Designing a minibinder against a TY-Chap N-terminal domain-containing protein

The target was a TY-Chap N-terminal domain-containing protein from Thermomonosporaceae, possibly a single domain of it.

Target sequence: MEWETFAAELADDLADLPAGALLVISEREEGGRFTQFAQEDDALLAYLCDNTFLQPEDHASPEARRLIEAAGWNAPDPRRGRDDWWYRLPWPSPSADYRRLTGMIVTAFRDGYGIPSPEGWTYRAWNEREGNAPLTLPSLDLHQVPLR

Starting binder sequence: NRILREQVETLRENEGEFTVEDVRRNHKMLRNSGVFDPDDPEDRELYVDIFAAQLALVPPEDREAALEILDPEYREAVYERFLENQ

Structure prediction before any mutation:
């Protein structure tokens, strides 16, 4: 899978997330670079890893962090316990806004972190309002990992 | 209903273009959300406000198709509200 296909498929799935949905997409189950989403009633909250929880070899350089910020991400705020880049997409939003968000994700991972493709990446998704029932994304062609 | 009011405000601040498919998805999600109560007069008014605001963001050539997605009992009210907001 290429980053462009990843962005298109993810945008379609984010637009259809039910309220209460949580989604984690990561390079590996532990210690990997990641993006996360929480679908609330009035917004999609998106998060993208910064360096805090990454091994030094996986860190974004200062120039990479500038690219991530320039792409539209809000900077981490450690004073408020927020260690990740974040973005709030109000709901309802047009399809183009979801594609812009997944474009921001690709810019961060491909151009910022220097990751050439999402090959081998996985996701897990569940709905916290429905007893943490697993969710399967219909468009994103990544391996789904169970919560347990 | 604060959640529906926030949706109206979000749409009124939006300058982006909505496609007919965006309207279809948003209508399906409103109907399935459990937030909209069709027996509540305030919620019915907010339905009309939400889709009138979306219609204003749909290209003019696509507005008739977008209206046809909506529940039939609301189509006239939505179109009238859209015209009032112009």
């Amino acid at each position: 899978m290429e980053w462009e296909t990843f962005a298109a498929e993810l945008a379609d799935d984010l637009a259809d997330l039910p309220a209460g949905a949580l989604l984690v997409i990561s390079e590996r189950e532990e210690g990997g670079r990641f993006t996360q989403f929480a679908q609330e009633d009035d917004a999609l909250l998106a998060y993208l890893c910064d360096n805090t929880f990454l091994q030094p070899e996986d860190h974004a350089s200062p120039e990479a962090r500038r690219l991530i910020e320039a792409a539209g991400w809000n900077a981490p705020d450690p004073r408020r316990g927020r260690d990740d880049w974040w973005y709030r997409l109000p709901w309802p939003s047009p399809s183009a806004d979801y594609r812009r968000l997944t474009g921001m994700i690709v810019t961060a991972f491909r151009d910022g972190y220097g990751i050439p493709s999402p090959e081998g990446w996985t996701y897990r998704a569940w709905n916290e309002r429905e007893g943490n029932a697993p969710l399967t994304l219909p468009s994103l062609d990544l391996h789904q990992v169970p919560l347990r | 209903n604060r959640i529906l009011r926030e949706q109206v405000e979000t749409l009124r601040e939006n300058e982006g273009e909505f496609t007919v498919e965006d309207v279809r998805r948003n209508h399906k999600m409103l109907r399935n959300s459990g937030v909209f109560d069709p027996d509540d007069p305030e919620d019915r008014e907010l339905y009309v406000d939400i889709f009138a605001a979306q219609l204003a963001l749909v290209p003019p050539e696509d507005r008739e198709a977008a209206l046809e997605i909506l529940d039939p009992e609301y189509r006239e009210a939505v179109y009238e509200r859209f015209l009032e907001n112009q």

All structures and all changes in binding described here came from computation, not from measurement.

The first variant put leucine in place of Arg25, in the binder's second helix, and the modelled interface deteriorated sharply. The arginine had rested against Ala15 and Asp16 of the target and formed a hydrogen bond to its Ser95. With leucine, the binder could not be placed reliably. A shorter, nonpolar side chain can neither make that bond nor complement a nearby aspartate, which probably explained the loss. The starting sequence remained the working design.

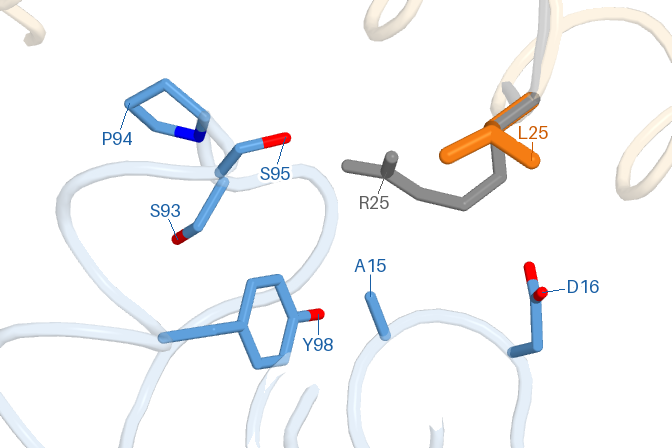
Leucine (orange) in place of Arg25 (gray), overlaid on the earlier pose, with target residues including Ala15, Asp16 and Ser95 in blue. The close-ups each come from a single predicted structure, whose polar contacts are dashed; a bond that most other predictions lack is treated as absent in the text.

With methionine in place of Thr10, in the first helix, the modelled interface deteriorated. Threonine had sat against the target's Pro90 and Pro92, whereas the variant had no dependable binding position. The long, flexible methionine may have fitted these rigid rings less well than a compact side chain. Threonine stayed.

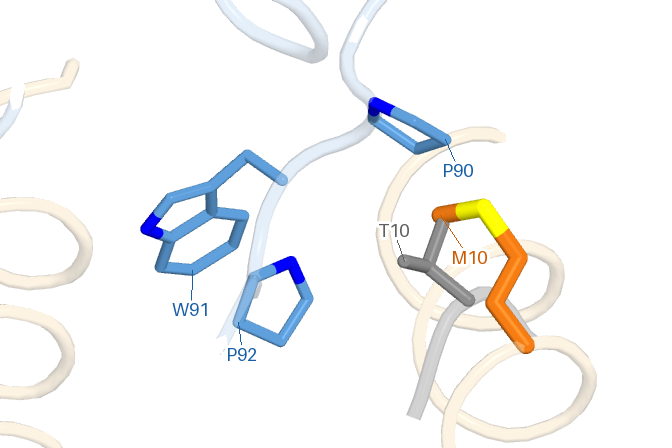
Methionine in place of Thr10, beside target Pro90, Trp91 and Pro92.

Asparagine in place of Asp22, in the second helix, caused a large deterioration in the modelled interface and was not kept. The aspartate had lain against target Pro94 and Ser95, hydrogen bonding to both the backbone and the side chain of the serine. The variant's placement was uncertain. Asparagine is nearly the same size but exchanges an acceptor oxygen for a donor group and loses the charge, so the site seemed to need more than the shape of aspartate.

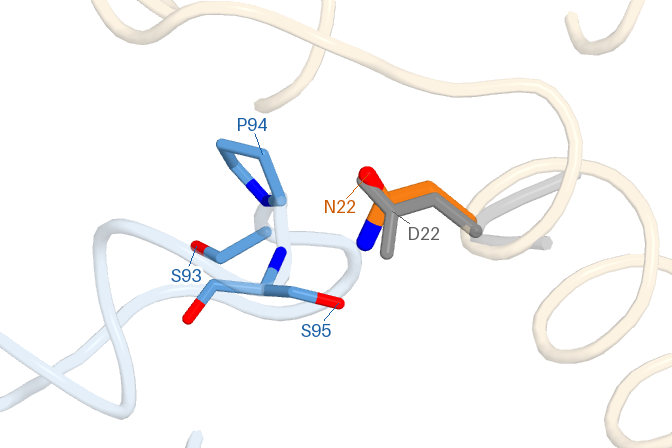
Asparagine in place of Asp22, overlaid on the earlier pose, with target Ser93, Pro94 and Ser95.

Valine in place of Ile3, in the first helix, left the modelled interface essentially unchanged. Both branched side chains touched the target's Asp41, suggesting that the extra carbon of isoleucine contributed little. The working design retained isoleucine.

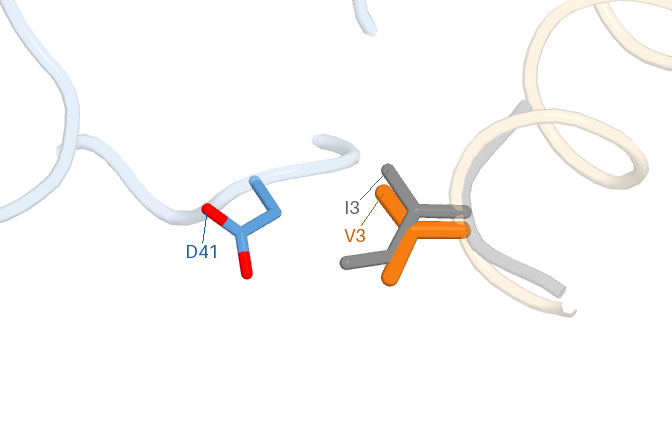
Valine in place of Ile3, next to target Asp41.

When isoleucine stood in place of Phe18, in the loop between the first two helices, the modelled interface deteriorated severely. The phenyl ring had covered target Ser93 and Pro94, and without it no trustworthy arrangement emerged. Flat aromatic rings stack well on proline, and a smaller, branched side chain probably could not supply the same surface. Phenylalanine was retained.

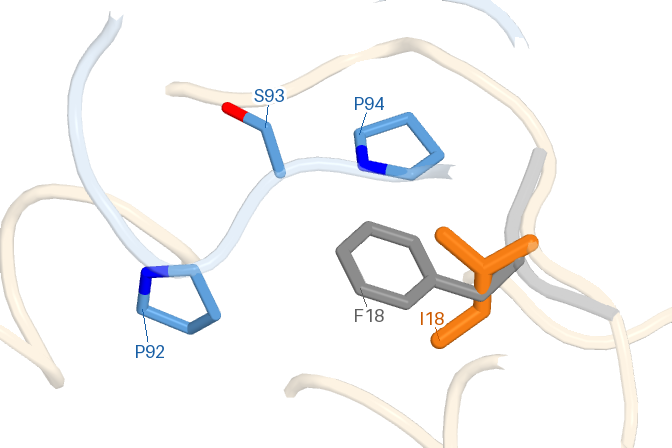
Isoleucine in place of Phe18, overlaid on the earlier pose, with target Pro92, Ser93 and Pro94.

Histidine in place of Arg25 made the modelled interface much worse and was set aside. Arginine's contacts with target Ala15, Asp16 and Ser95 gave way to a poorly defined complex. Histidine can form hydrogen bonds, but it is shorter and mostly neutral. Taken with the leucine result, this suggested that the position needed arginine's reach, its charge, or both.

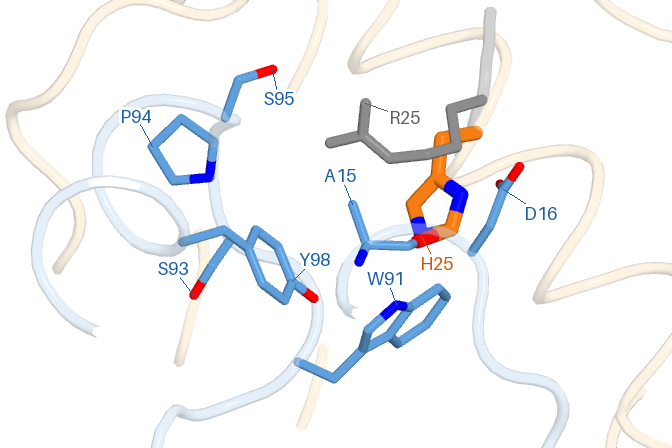
Histidine in place of Arg25, among target residues including Ala15, Asp16 and Ser95.

With histidine in place of Asn14, in the loop after the first helix, the modelled interface improved. Asparagine had only grazed the target's Pro92, Pro94 and Asp97. Histidine settled against Pro94 and formed a hydrogen bond to Asp97. Its ring offers both a flat face and a donor nitrogen, a combination that plausibly suited a proline lying near a carboxylate. His14 entered the working design.

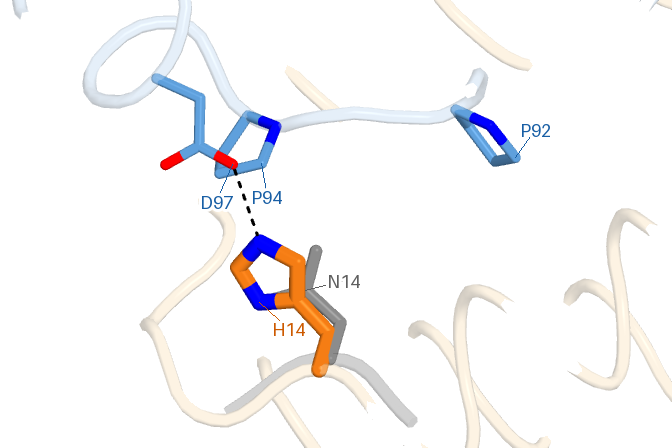
Histidine in place of Asn14, with target Pro92, Pro94 and Asp97.

Tyrosine in place of Phe18 caused the modelled interface to deteriorate. The ring still met target Ser93 and Pro94, and it added a hydrogen bond to the backbone of Pro92, but the binder's His14 lost its bond to target Asp97. Accommodating the hydroxyl may have shifted the loop that carries both binder residues, at a cost greater than the gain. The substitution was dropped.

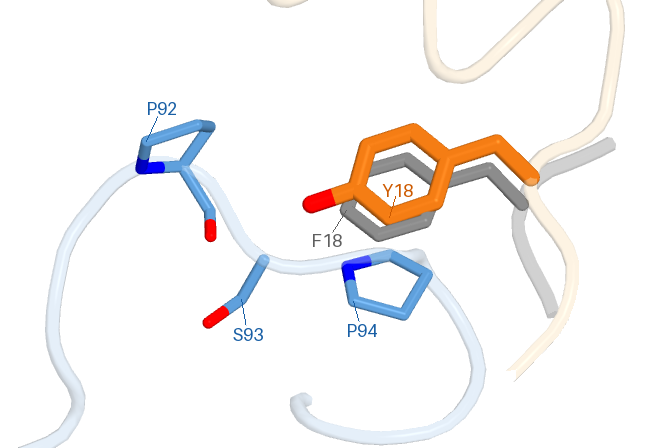
Tyrosine in place of Phe18, beside target Pro92, Ser93 and Pro94.

The next variant carried leucine in place of Asp22, and its modelled interface deteriorated greatly. Leucine's side chain cannot make the hydrogen bonds that aspartate had made to target Ser95, and the binder's position became unreliable. Hydrophobic bulk near the target's Pro94 was apparently no replacement, so aspartate stayed.

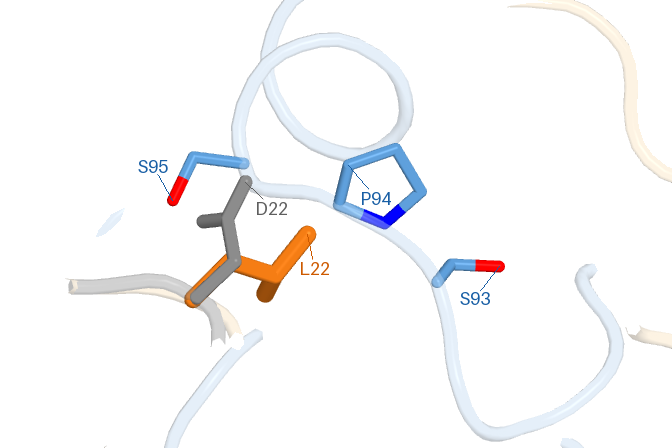
Leucine in place of Asp22, overlaid on the earlier pose, with target Ser93, Pro94 and Ser95.

Alanine in place of Val35, in the loop after the second helix, made little difference to the modelled interface. Valine had only brushed the target's Asp41, and alanine made no lasting contact, so there was probably little to lose here. The working design kept valine.

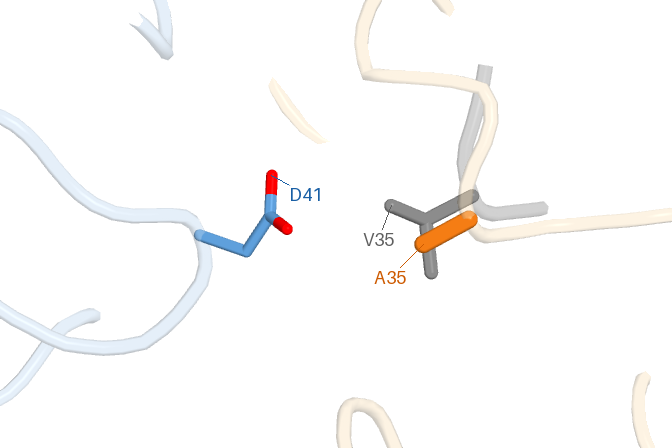
Alanine in place of Val35, near target Asp41.

With glutamate in place of Asp22, the modelled interface deteriorated steeply. The charge was preserved, yet the defined fit against target Pro94 and Ser95 gave way to an uncertain placement. The extra methylene probably carried the carboxylate beyond the spot where it could engage the serine's backbone and hydroxyl together. The substitution was not adopted.

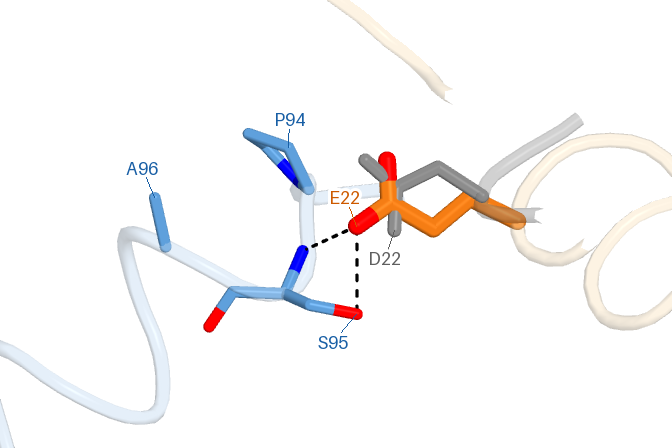
Glutamate in place of Asp22, with target Pro94, Ser95 and Ala96.

Asparagine in place of Asp22 was then tried with His14 present, and the modelled interface again deteriorated sharply. As before, no reliable complex emerged. The histidine's added contacts apparently could not compensate for disturbing the bonds to target Ser95, and aspartate remained.

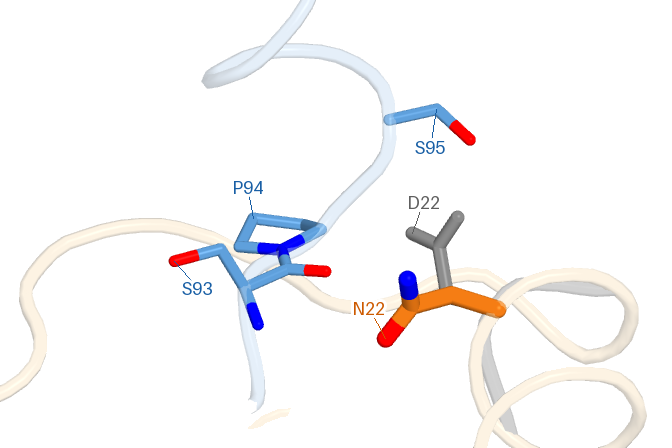
Asparagine in place of Asp22 in the His14 design, overlaid on the earlier pose, with target Ser93, Pro94 and Ser95.

Phenylalanine in place of Met29, in the second helix, improved the modelled interface. Methionine had touched only Trp91 of the target, while the ring also reached Pro18, Ala19, Gln39 and Asp41. Neighboring binder residues gained contacts too: Asn26 hydrogen bonded to Trp91, Leu30 leaned on that same tryptophan, and Lys28 formed a salt bridge with target Asp16. The broad, rigid ring seemed to fill the space between these stretches of the target and seat the helix more closely. Phe29 joined His14 in the working design.

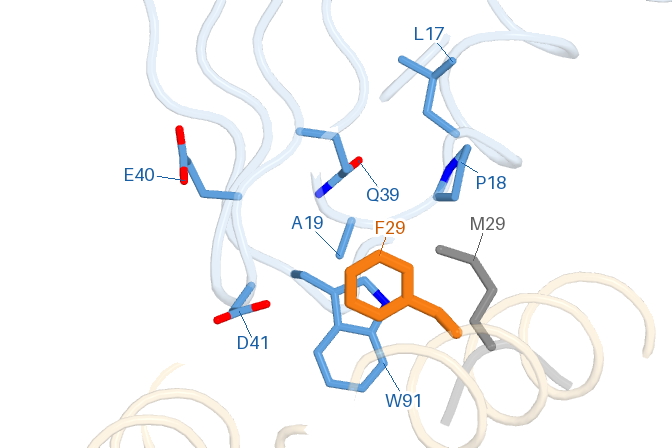
Phenylalanine in place of Met29, among target residues including Pro18, Ala19, Gln39, Asp41 and Trp91.

On this background, tyrosine in place of Phe18 made the modelled interface deteriorate once more. Phenylalanine now lay along target Pro92, Ser93 and Pro94. Tyrosine stayed against the last two and hydrogen bonded to the backbone of Pro92 and Ser93. However, the binder's His14 again lost its bond to target Asp97, and target Trp91 lost both the bond from Asn26 and the contact with Leu30. New hydrogen bonds at one position appeared to have come at the expense of the wider fit, and phenylalanine stayed.

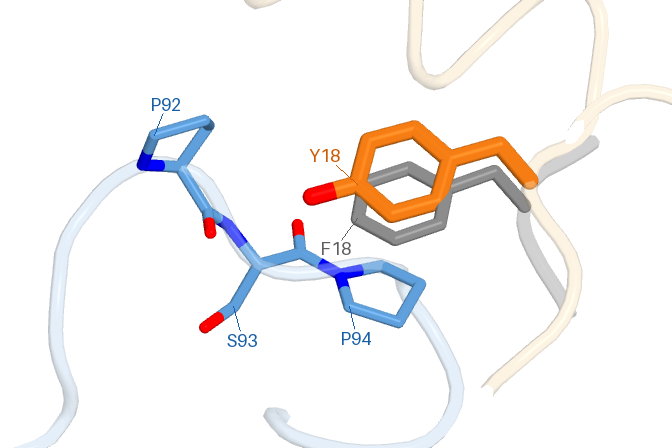
Tyrosine in place of Phe18 in the Phe29 design, with target Pro92, Ser93 and Pro94.

With histidine in place of Asn26, in the second helix, the modelled interface held about level. Asparagine had touched target Trp91 and Pro92 and hydrogen bonded to the tryptophan, whereas histidine met only Pro92. The binder's Gln7 and Leu30 also came away from Trp91, and its Thr10 from target Pro90. The contacts did not explain why these losses cost so little. Asparagine was kept.

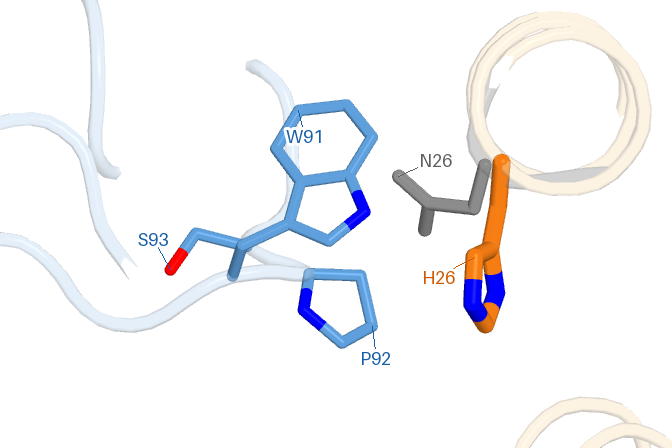
Histidine in place of Asn26, beside target Trp91, Pro92 and Ser93.

Lysine in place of Gln54, in the third helix, brought a severe deterioration of the modelled interface and was discarded. Glutamine had rested on the target's Pro92, and the variant could not be positioned with confidence. One possible reason was the cost of bringing a charge against a nonpolar ring, although a disturbance within the binder itself could not be excluded.

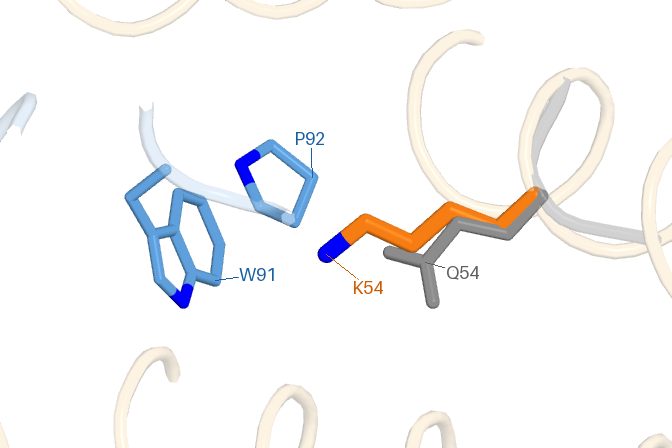
Lysine in place of Gln54, overlaid on the earlier pose, with target Trp91 and Pro92.

When tyrosine went in place of Gln7, in the first helix, the modelled interface improved greatly. Glutamine had hydrogen bonded to the backbone of target Asp41 and touched Trp91 and Pro92. Tyrosine preserved all of this and also lay against Asp41 and Asp42, probably because it combines a broad ring with a polar tip. Elsewhere, the binder's Thr10 gained contact with target Pro92, while the Asn26 hydrogen bond and the Leu30 contact with Trp91 disappeared, suggesting that neither was essential. Tyr7 was carried into the working design.

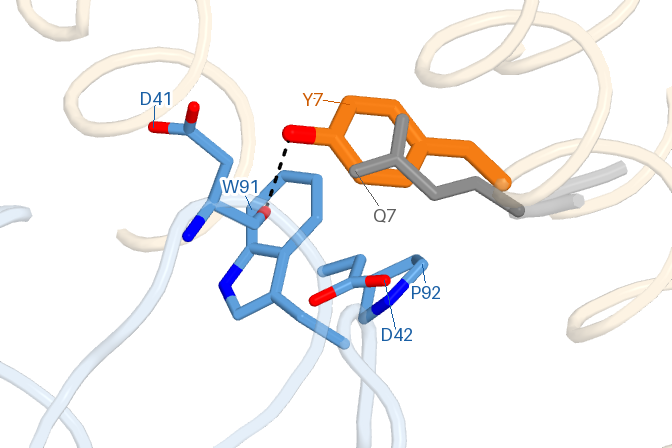
Tyrosine in place of Gln7, with target Asp41, Asp42, Trp91 and Pro92.

Methionine in place of Thr10, now alongside Tyr7, caused the modelled interface to deteriorate. Threonine had sat on target Pro92, while methionine lay against Pro90 instead. As in the earlier attempt, the longer side chain seemed a poorer fit beside Pro92, and threonine was retained.

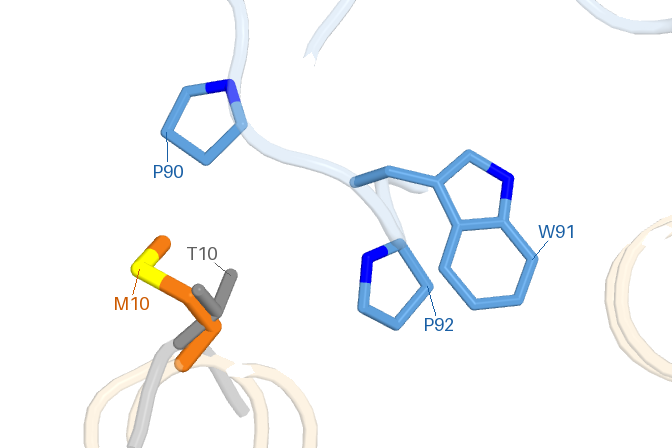
Methionine in place of Thr10 in the Tyr7 design, beside target Pro90, Trp91 and Pro92.

The best design overall carried tyrosine in place of Gln7, histidine in place of Asn14 and phenylalanine in place of Met29. Its interface was modelled with confidence and was predicted to be far better than that of the starting binder.

Final binder sequence: NRILREYVETLREHEGEFTVEDVRRNHKFLRNSGVFDPDDPEDRELYVDIFAAQLALVPPEDREAALEILDPEYREAVYERFLENQ

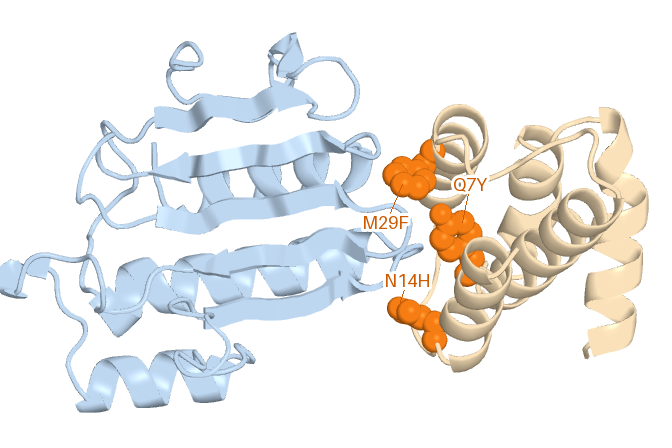
The whole final complex, with the target in pale blue, the binder in pale orange, and the substituted Tyr7, His14 and Phe29 side chains as orange spheres.

Taken together, the predictions favored a binder that covered the target's loop from Pro90 to Pro94 with rings and secured its edges with polar contacts. They favored tyrosine at binder position 7, spanning target Asp41, Asp42, Trp91 and Pro92; histidine at 14, linking Pro94 and Asp97; phenylalanine at 18, along Pro92 to Pro94; and phenylalanine at 29, between Trp91 and the surface around Pro18 and Gln39. The target's Ser95 was best served by aspartate at 22 and arginine at 25, and its Pro92 by a compact threonine at 10.

The predictions argued against changing the length or charge of the binder's Asp22, replacing Arg25 with a shorter, neutral residue, and either removing the ring of Phe18 or adding a hydroxyl to it. They also disfavored methionine at 10 and lysine at 54. Positions 3, 26 and 35 each tolerated the substitution tried there, with no predicted gain.